User: The target is a response regulator receiver protein from Chloroflexota: MTNGKGGREVDRKRVILIGDRWETQMLAACALEGAGYDAITLFDKRRAVEAVKDIKPDLVLLDMDLPKLRSVQIVRSLRRDAATQNVPIIGIVSSGEEQAVAGRFNGLADVFPQPFDKRTLLRKVRKVLRDGRTERNGR

The starting nanobody is: QVQLVESGGGLVQPRGSLRLSCAASGFISSINQMSWYRQAPGKEREMVSTIHLRYNVPNYSDSVKGRFTISRDNAKNTVYLHMNSLKPEDTAVYYCNALTPGGPPWGQGTQVTVSS

Here is the predicted structure of the unmutated complex.
Amino acid sequence: MTNGKGGREVDRKRVILIGDRWETQMLAACALEGAGYDAITLFDKRRAVEAVKDIKPDLVLLDMDLPKLRSVQIVRSLRRDAATQNVPIIGIVSSGEEQAVAGRFNGLADVFPQPFDKRTLLRKVRKVLRDGRTERNGR
Amino acid sequence: QVQLVESGGGLVQPRGSLRLSCAASGFISSINQMSWYRQAPGKEREMVSTIHLRYNVPNYSDSVKGRFTISRDNAKNTVYLHMNSLKPEDTAVYYCNALTPGGPPWGQGTQVTVSS
């Protein structure tokens, strides 16, 4: 009980979800909270860089709305700033766009589709957070 | 377990204002985020607004952006929905909800009616 309750709450990994597709955001947030993460939703992409710097999350889930290019600008801005340049970023993409986005944007740790598979989302989040724990500071 | 109590609904004229309250009690240390949803007759429940209880990241649906403001009073474990410039299409039962590991509880809601 204490592992999934109040005492563990202050030690929970923080995941910020950024994007204006609220249904996807809230579904992902619910899945993350159920798995023991502190999910923070931000719909206003214009506040993304400020929020990441203020909150210092362990992971960013970013809605990759390719037609608008704002998500690309957010990734670039986070990677240019020493305070945020190492935060892992998972892109949320439209189904069928995974390969077009994966590896195209320098600085994404992974991608996953929407509508999302809860199990796949949680597996990817766990993997990225585990790998981030083993990365050396400064790289 | 968490208990949520909504209040503050009522009948109001167009362009009027109301403030809804959602008071949380019980195992409130498990709550990181609170939300307002609404359901009009014959329609599906929709998200209205959400707020994280620690970080300043309020969110609003497009239909209420600029008219509604969510706020919190952590000392009272209460969130508020300040509704201004109300329209007949805002008529609905408003529900408060919390993201918790056991799933969000739903209460009875509070009725908001904007006369036409």

Where do they meet?

Model: The site centres on the target's strand from Asp38 to Leu42, with neighbouring helices and loops. The binder's CDR2 lies along that strand, CDR1 hydrogen-bonds to target Glu33, Asp38 and Thr41, and CDR3 rests on the helix carrying Ala29 and Cys30. Numbering is sequential along each chain, with no antibody scheme. All structures and effects here are computed rather than measured, so real binding may differ.

User: What does Phe27Leu + His52Lys do to the binder in the first round?

Model: It is predicted to diminish binding. CDR1 position 27 makes no lasting contact either way. In CDR2, His52 hydrogen-bonds to target Asp38 and leans on Ile40. Lysine instead forms salt bridges with target Glu33 and Asp38 and bonds to the Ala39 backbone. Losing the Ile40 packing and approaching the target's positive Arg12 may outweigh those gains.

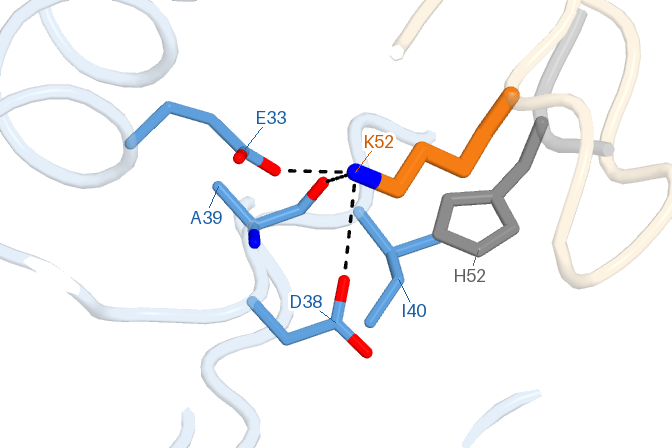
His52Lys beside target Glu33, Asp38, Ala39 and Ile40, with the old side chain gray, the new one orange and target residues blue. The close-ups each come from a single predicted structure, whose polar contacts are dashed; the text counts only contacts that most of the models share.

User: What about Ser29Asn + Asn59Phe?

Model: Predicted binding diminishes sharply. Asn59 in CDR2 hydrogen-bonds to the target backbone at Thr41 and Phe43 and to the Thr41 side chain, while nestling against Leu42 and Phe43. Phenylalanine cannot make those bonds and keeps only the Phe43 contact. That is the likelier cause, since Asn29 in CDR1 merely grazes target Glu9.

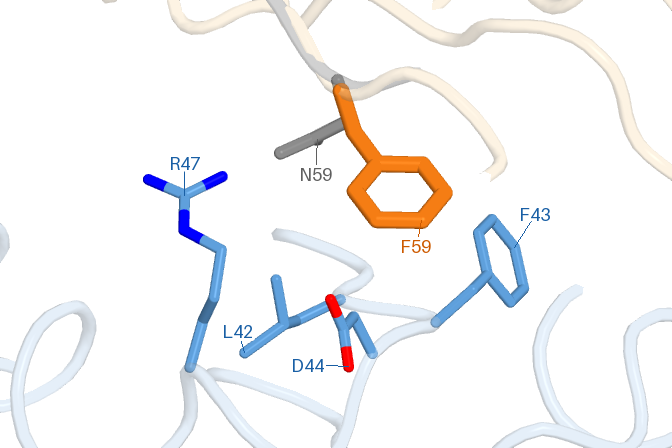
Asn59Phe near target Leu42, Phe43, Asp44 and Arg47, with the old binder laid onto the new pose.

User: And Thr50Asp + Tyr55Leu?

Model: This CDR2 pair is predicted to diminish binding greatly. Leu55 keeps tyrosine's contacts with target Ile40 and Ile55 but loses Arg14. Asp50 brushes target Thr41 and Phe43, possibly an awkward place for a charge. Binder Asn59 also loses its bond to the Thr41 side chain, although binder Asp62 gains a salt bridge with target Arg46.

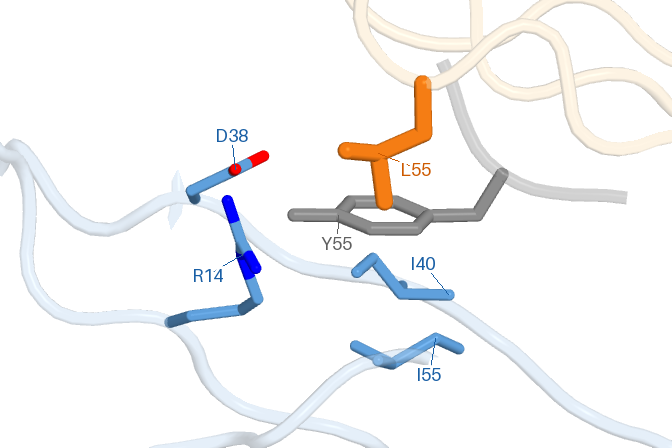
Tyr55Leu with target Arg14, Asp38, Ile40 and Ile55.

User: How does Ser30Glu + Asn56His fare?

Model: Binding is expected to stay about level, so the starting design remains the current lead. CDR1 position 30 has no stable target contact with either residue, and CDR2 position 56 only skims target Arg47 before and after.

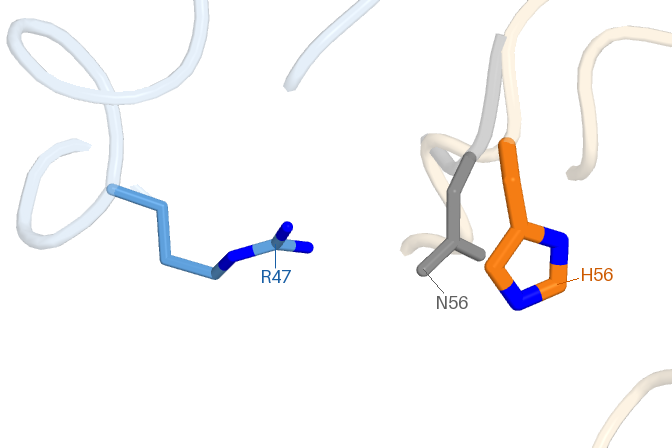
Asn56His beside target Arg47.

User: What happens with Thr50Leu + His52Tyr?

Model: The mutations are predicted to diminish binding severely. Tyr52 gives up histidine's bond to target Asp38, but lies along Ala39, Ile40 and Thr41 and hydrogen-bonds to Ala39 and Thr41. Position 50 still hardly reaches the target, and binder Asn59 loses its bond to the Thr41 side chain. The larger residues may crowd the strand, though the contacts don't clearly explain so large a drop.

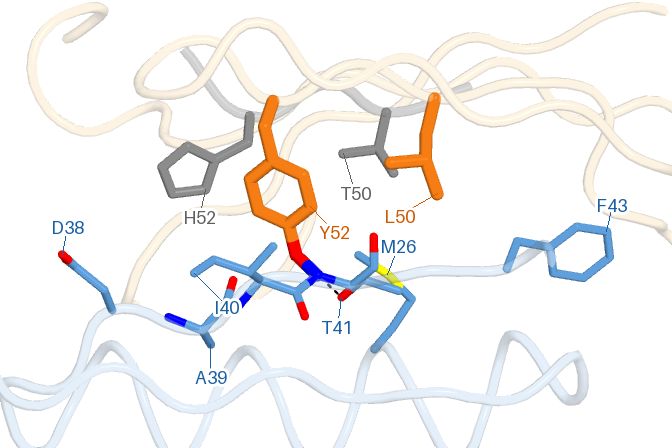
His52Tyr and Thr50Leu with target Met26, Asp38 to Thr41, and Phe43.

User: What does Phe27Leu + Asn59Ala give?

Model: Much diminished binding, according to the prediction. Position 27 again stays clear of the target, while Ala59 loses all of asparagine's bonding and packing with target Thr41, Leu42 and Phe43. A methyl group is presumably too short and too nonpolar to replace the amide.

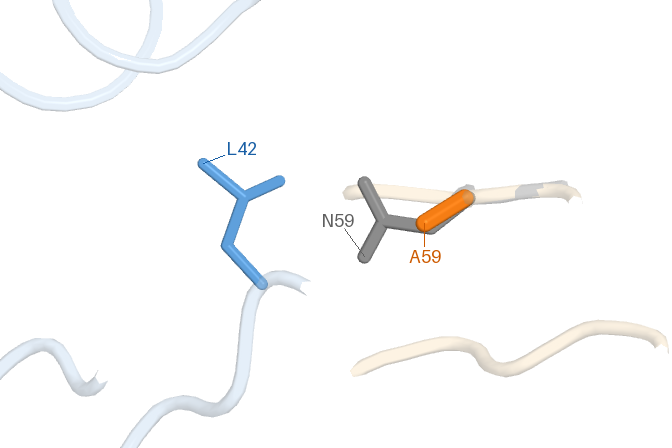
Asn59Ala near target Leu42, with the old binder laid onto the new pose.

User: How about Tyr55Pro + Asn59Tyr?

Model: This is predicted to diminish binding drastically. No reliable binding pose emerges, so the new contacts are unknown. Proline removes the ring that lies against target Arg14, Ile40 and Ile55 and may distort CDR2, while Tyr59 probably cannot reproduce asparagine's bonds to the target backbone.

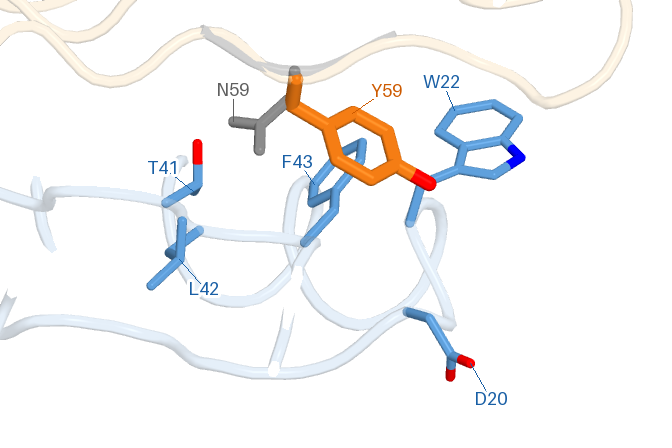
Asn59Tyr laid onto the earlier design's pose, near target Trp22, Thr41, Leu42 and Phe43.

User: And Tyr55Asp + Asn59Val at the same positions?

Model: Modelled binding again diminishes steeply, and the binder cannot be placed with confidence. Judging from the old contacts, aspartate would bring a charge to the target's greasy Ile40 and Ile55, and valine offers no side-chain hydrogen bonds to the strand.

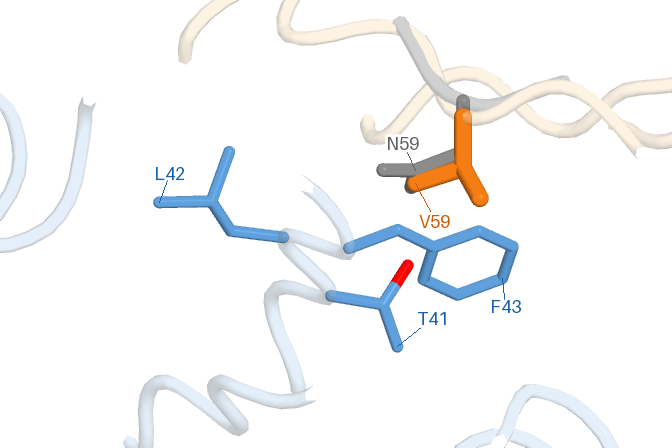
Asn59Val laid onto the earlier design's pose, beside target Thr41, Leu42 and Phe43.

User: What comes of His52Asn + Val57Phe?

Model: It is predicted to boost binding, and becomes the current lead. In CDR2, Val57 touches target Ile40 and Leu42, whereas phenylalanine also reaches Arg47, Ala51 and Ile55, plausibly filling the space between strand and helix. Asn52 trades histidine's contacts with target Asp38 and Ile40 for a bond to the Ala39 backbone.

The pose shifts too. Framework Arg45 now rests against target Trp22 and bonds to it through its own backbone, and binder Arg54 gains a salt bridge with target Glu33. Binder Asn59 loses its bond to the Thr41 side chain, so that loss seems tolerable. This round doesn't separate the two mutations' contributions.

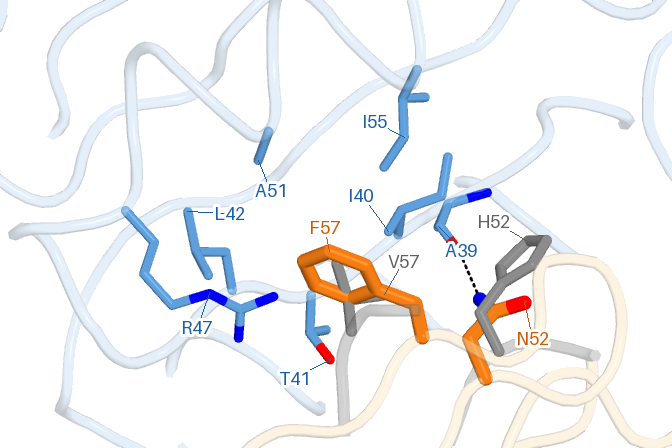
Val57Phe and His52Asn with target Ala39 to Leu42, Arg47, Ala51 and Ile55.

User: From that lead, what does Thr50Ile + Arg54Tyr do?

Model: Expected binding diminishes. Arg54 in CDR2 forms salt bridges with target Glu33 and Asp38, despite nearby Arg12, while tyrosine lies against target Lys5 and Arg8 instead. Ile50 only grazes target Phe43, where threonine packs in the current lead. These losses probably outweigh new contacts from binder Gln33 to the target's Thr41 backbone and binder Phe57 to target Glu50.

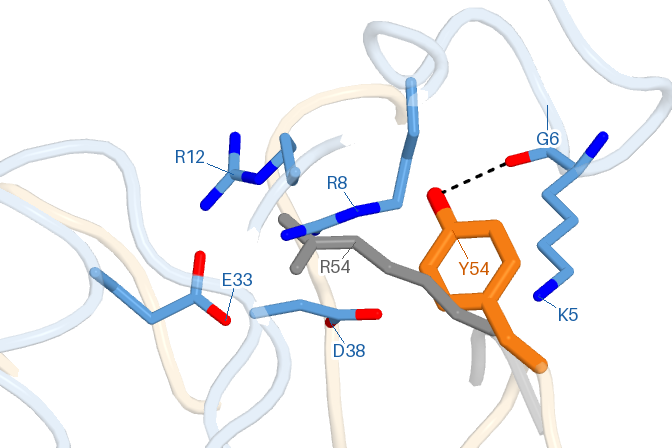
Arg54Tyr with target Lys5, Arg8, Arg12, Glu33 and Asp38.

User: What about Arg54Trp + Asn59Ile?

Model: Together they are predicted to diminish binding heavily, leaving no trustworthy pose. Tryptophan cannot replace the salt bridges to target Glu33 and Asp38, nor isoleucine the bonds to the Thr41 and Phe43 backbone, so either could be responsible.

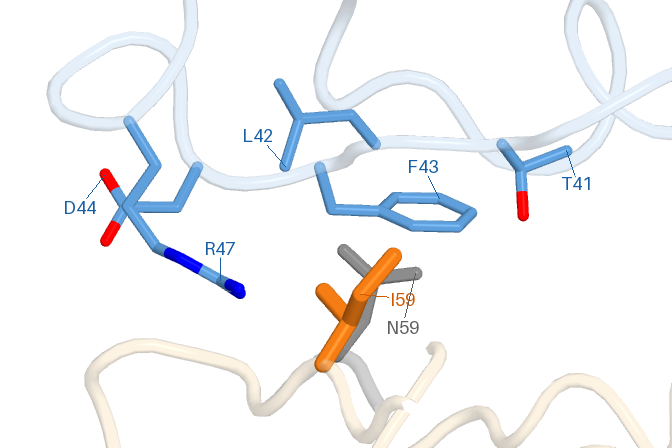
Asn59Ile laid onto the earlier design's pose, near target Thr41 to Asp44 and Arg47.

User: And Gln33Glu + Pro104Ala?

Model: A boost in binding is predicted, making this the current lead, with Asn52 and Phe57 retained. The binder's new Glu33 in CDR1 hydrogen-bonds to target Thr41, as glutamine does. In CDR3, Ala104 keeps proline's contact with target Met26 but not Cys30. Binder Asn59 regains its bond to the Thr41 side chain, while binder Thr50 stops packing against target Phe43. Better hydrogen bonding around Thr41 or a more relaxed CDR3 could explain the gain, but neither mutation is tested alone.

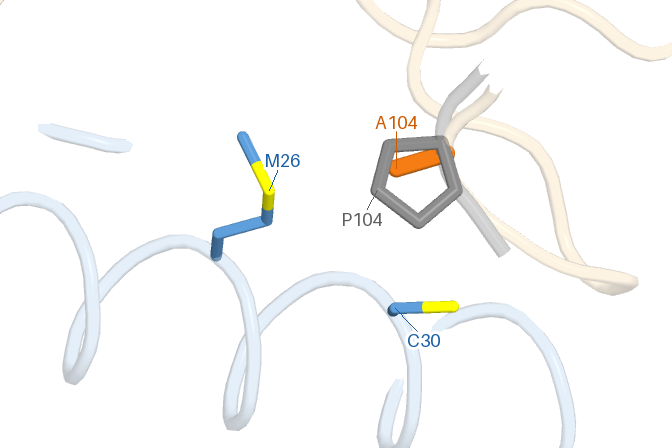
Pro104Ala beside target Met26 and Cys30.

User: How does Arg54Lys + Leu99Met compare?

Model: Predicted binding is essentially unchanged, and the current lead stays. Lys54 keeps the salt bridge to target Asp38 but not Glu33. In CDR3, Met99 keeps leucine's contacts with target Ala29 and Cys30 but not Met26. Binder Tyr55 picks up target Ile55, while binder Asn32 loses its bond to the target's Ala39 backbone. Preserving charge and hydrophobicity may be why the swaps are tolerated.

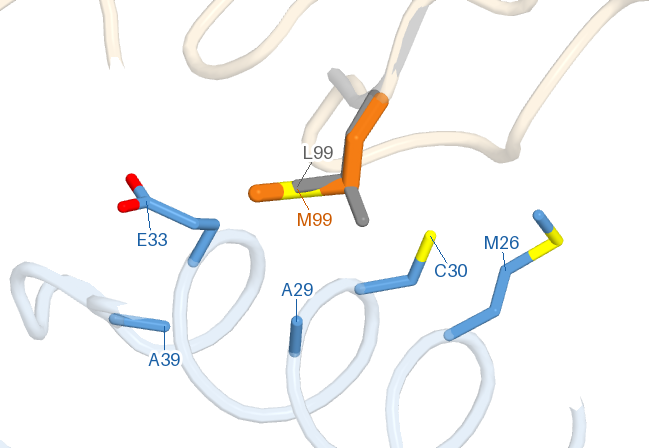
Leu99Met with target Met26, Ala29, Cys30, Glu33 and Ala39.

User: What is the effect of Thr100Arg + Gly103Ala?

Model: These CDR3 mutations are predicted to diminish binding substantially. Both original residues just brush target Cys30; afterwards, Arg100 skims target Glu33 and Ala103 has no lasting contact. Elsewhere, binder Arg45 lets go of target Trp22 and binder Tyr55 stops packing against target Asp38, while binder Met47 and Pro101 pick up target Trp22 and Gly34, respectively. The cost may be indirect, through an altered loop shape.

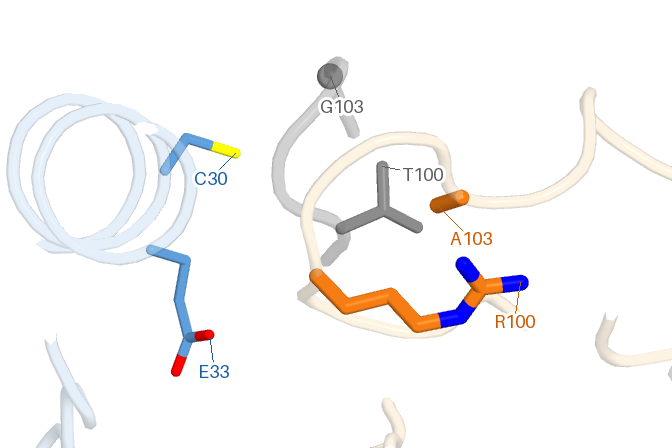
Thr100Arg and Gly103Ala near target Cys30 and Glu33.

User: What about Asn32Arg + Phe57Val?

Model: Binding is expected to hold roughly steady, so neither is carried forward. Val57 retreats from phenylalanine's broad patch to target Ile40 alone. In CDR1, Arg32 exchanges hydrogen bonds to target Glu33 and the Ala39 backbone for a salt bridge with that glutamate, close to target Arg12. The bridge may offset the lost packing, or Phe57 may matter less than its contacts suggest.

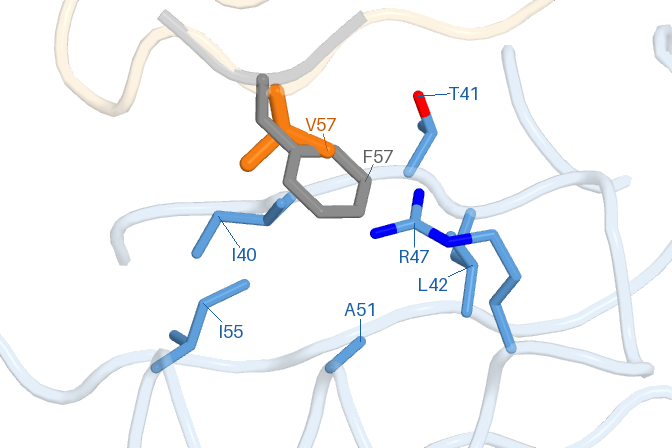
Phe57Val with target Ile40 to Leu42, Arg47, Ala51 and Ile55.

User: And Glu33Asp + Asn97Gly in the binder?

Model: Computed binding diminishes by a wide margin. The shorter Asp33 loses the hydrogen bond to target Thr41, only grazing it and Ala39. Gly97 in CDR3 gives up a faint contact with target Met26, which framework Tyr37 also leaves. Insufficient reach and a looser loop base are both plausible causes.

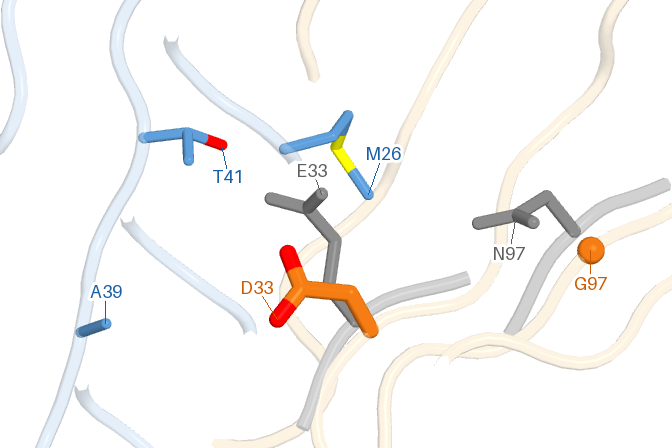
Glu33Asp and Asn97Gly with target Met26, Ala39 and Thr41.

User: How does the round with Asn59Thr + Leu99Tyr go?

Model: It is predicted to diminish binding strongly, and gives no dependable pose. Threonine is polar but probably cannot span asparagine's bonds to target Thr41 and Phe43. Tyrosine may also be too large for leucine's place against target Met26, Ala29 and Cys30.

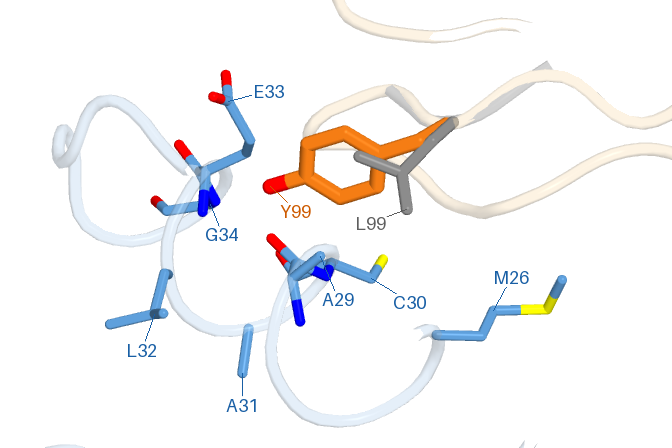
Leu99Tyr laid onto the earlier design's pose, near target Met26 and Ala29 to Gly34.

User: What does Leu99Phe + Pro101Leu do?

Model: Here predicted binding is greatly diminished, with the binder's placement too uncertain to read contacts. A rigid ring at 99 may fit poorly against the target helix, and replacing Pro101, which rests on target Glu33, may unsettle CDR3.

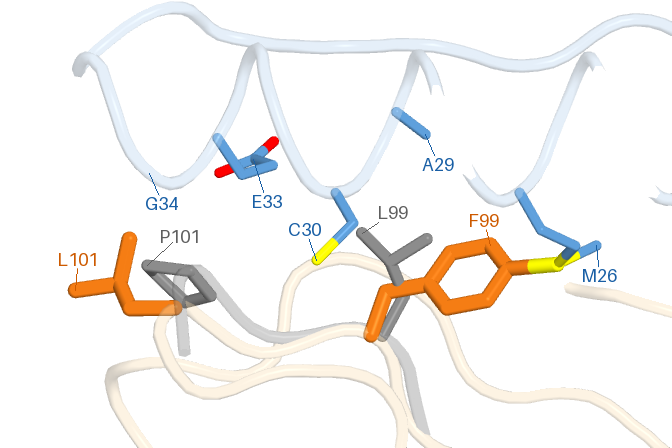
Leu99Phe and Pro101Leu with target Met26, Ala29, Cys30, Glu33 and Gly34.

User: Which design comes out best overall?

Model: The one carrying Gln33Glu + His52Asn + Val57Phe + Pro104Ala, which together are predicted to boost binding greatly over the start, with a confidently modelled interface: QVQLVESGGGLVQPRGSLRLSCAASGFISSINEMSWYRQAPGKEREMVSTINLRYNFPNYSDSVKGRFTISRDNAKNTVYLHMNSLKPEDTAVYYCNALTPGGAPWGQGTQVTVSS

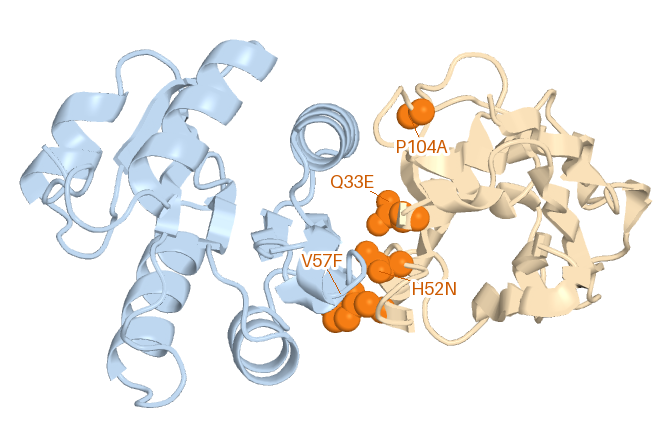
The whole final complex, with the target pale blue, the binder pale orange and side chains that differ from the start as orange spheres.

User: So what does this target want from a binder?

Model: The predictions favor precise hydrogen bonding along its strand. Binder Asn59 is the clearest case: its amide engages target Thr41 and Phe43, and every variant replacing it fares far worse, though each carries a second mutation. Beside it, they favor a compact Asn52 at the target's Ala39 backbone and a polar residue at binder position 33 long enough to reach Thr41.

Around that core, they favor aromatic Tyr55 and, less certainly, Phe57 over the target's Ile40 patch, a positive residue at 54 facing target Asp38, and leucine or methionine at 99 against target Ala29 and Cys30. Framework Tyr37, Arg45 and Trp106 cover the target's Trp22 and Met26 patch.

With the caution that all mutations come in pairs, the predictions argue against replacing binder Thr50, putting lysine or tyrosine at 52, placing aromatic rings at 54 or 99, and adding bulk to CDR3 at 100, 101 or 103.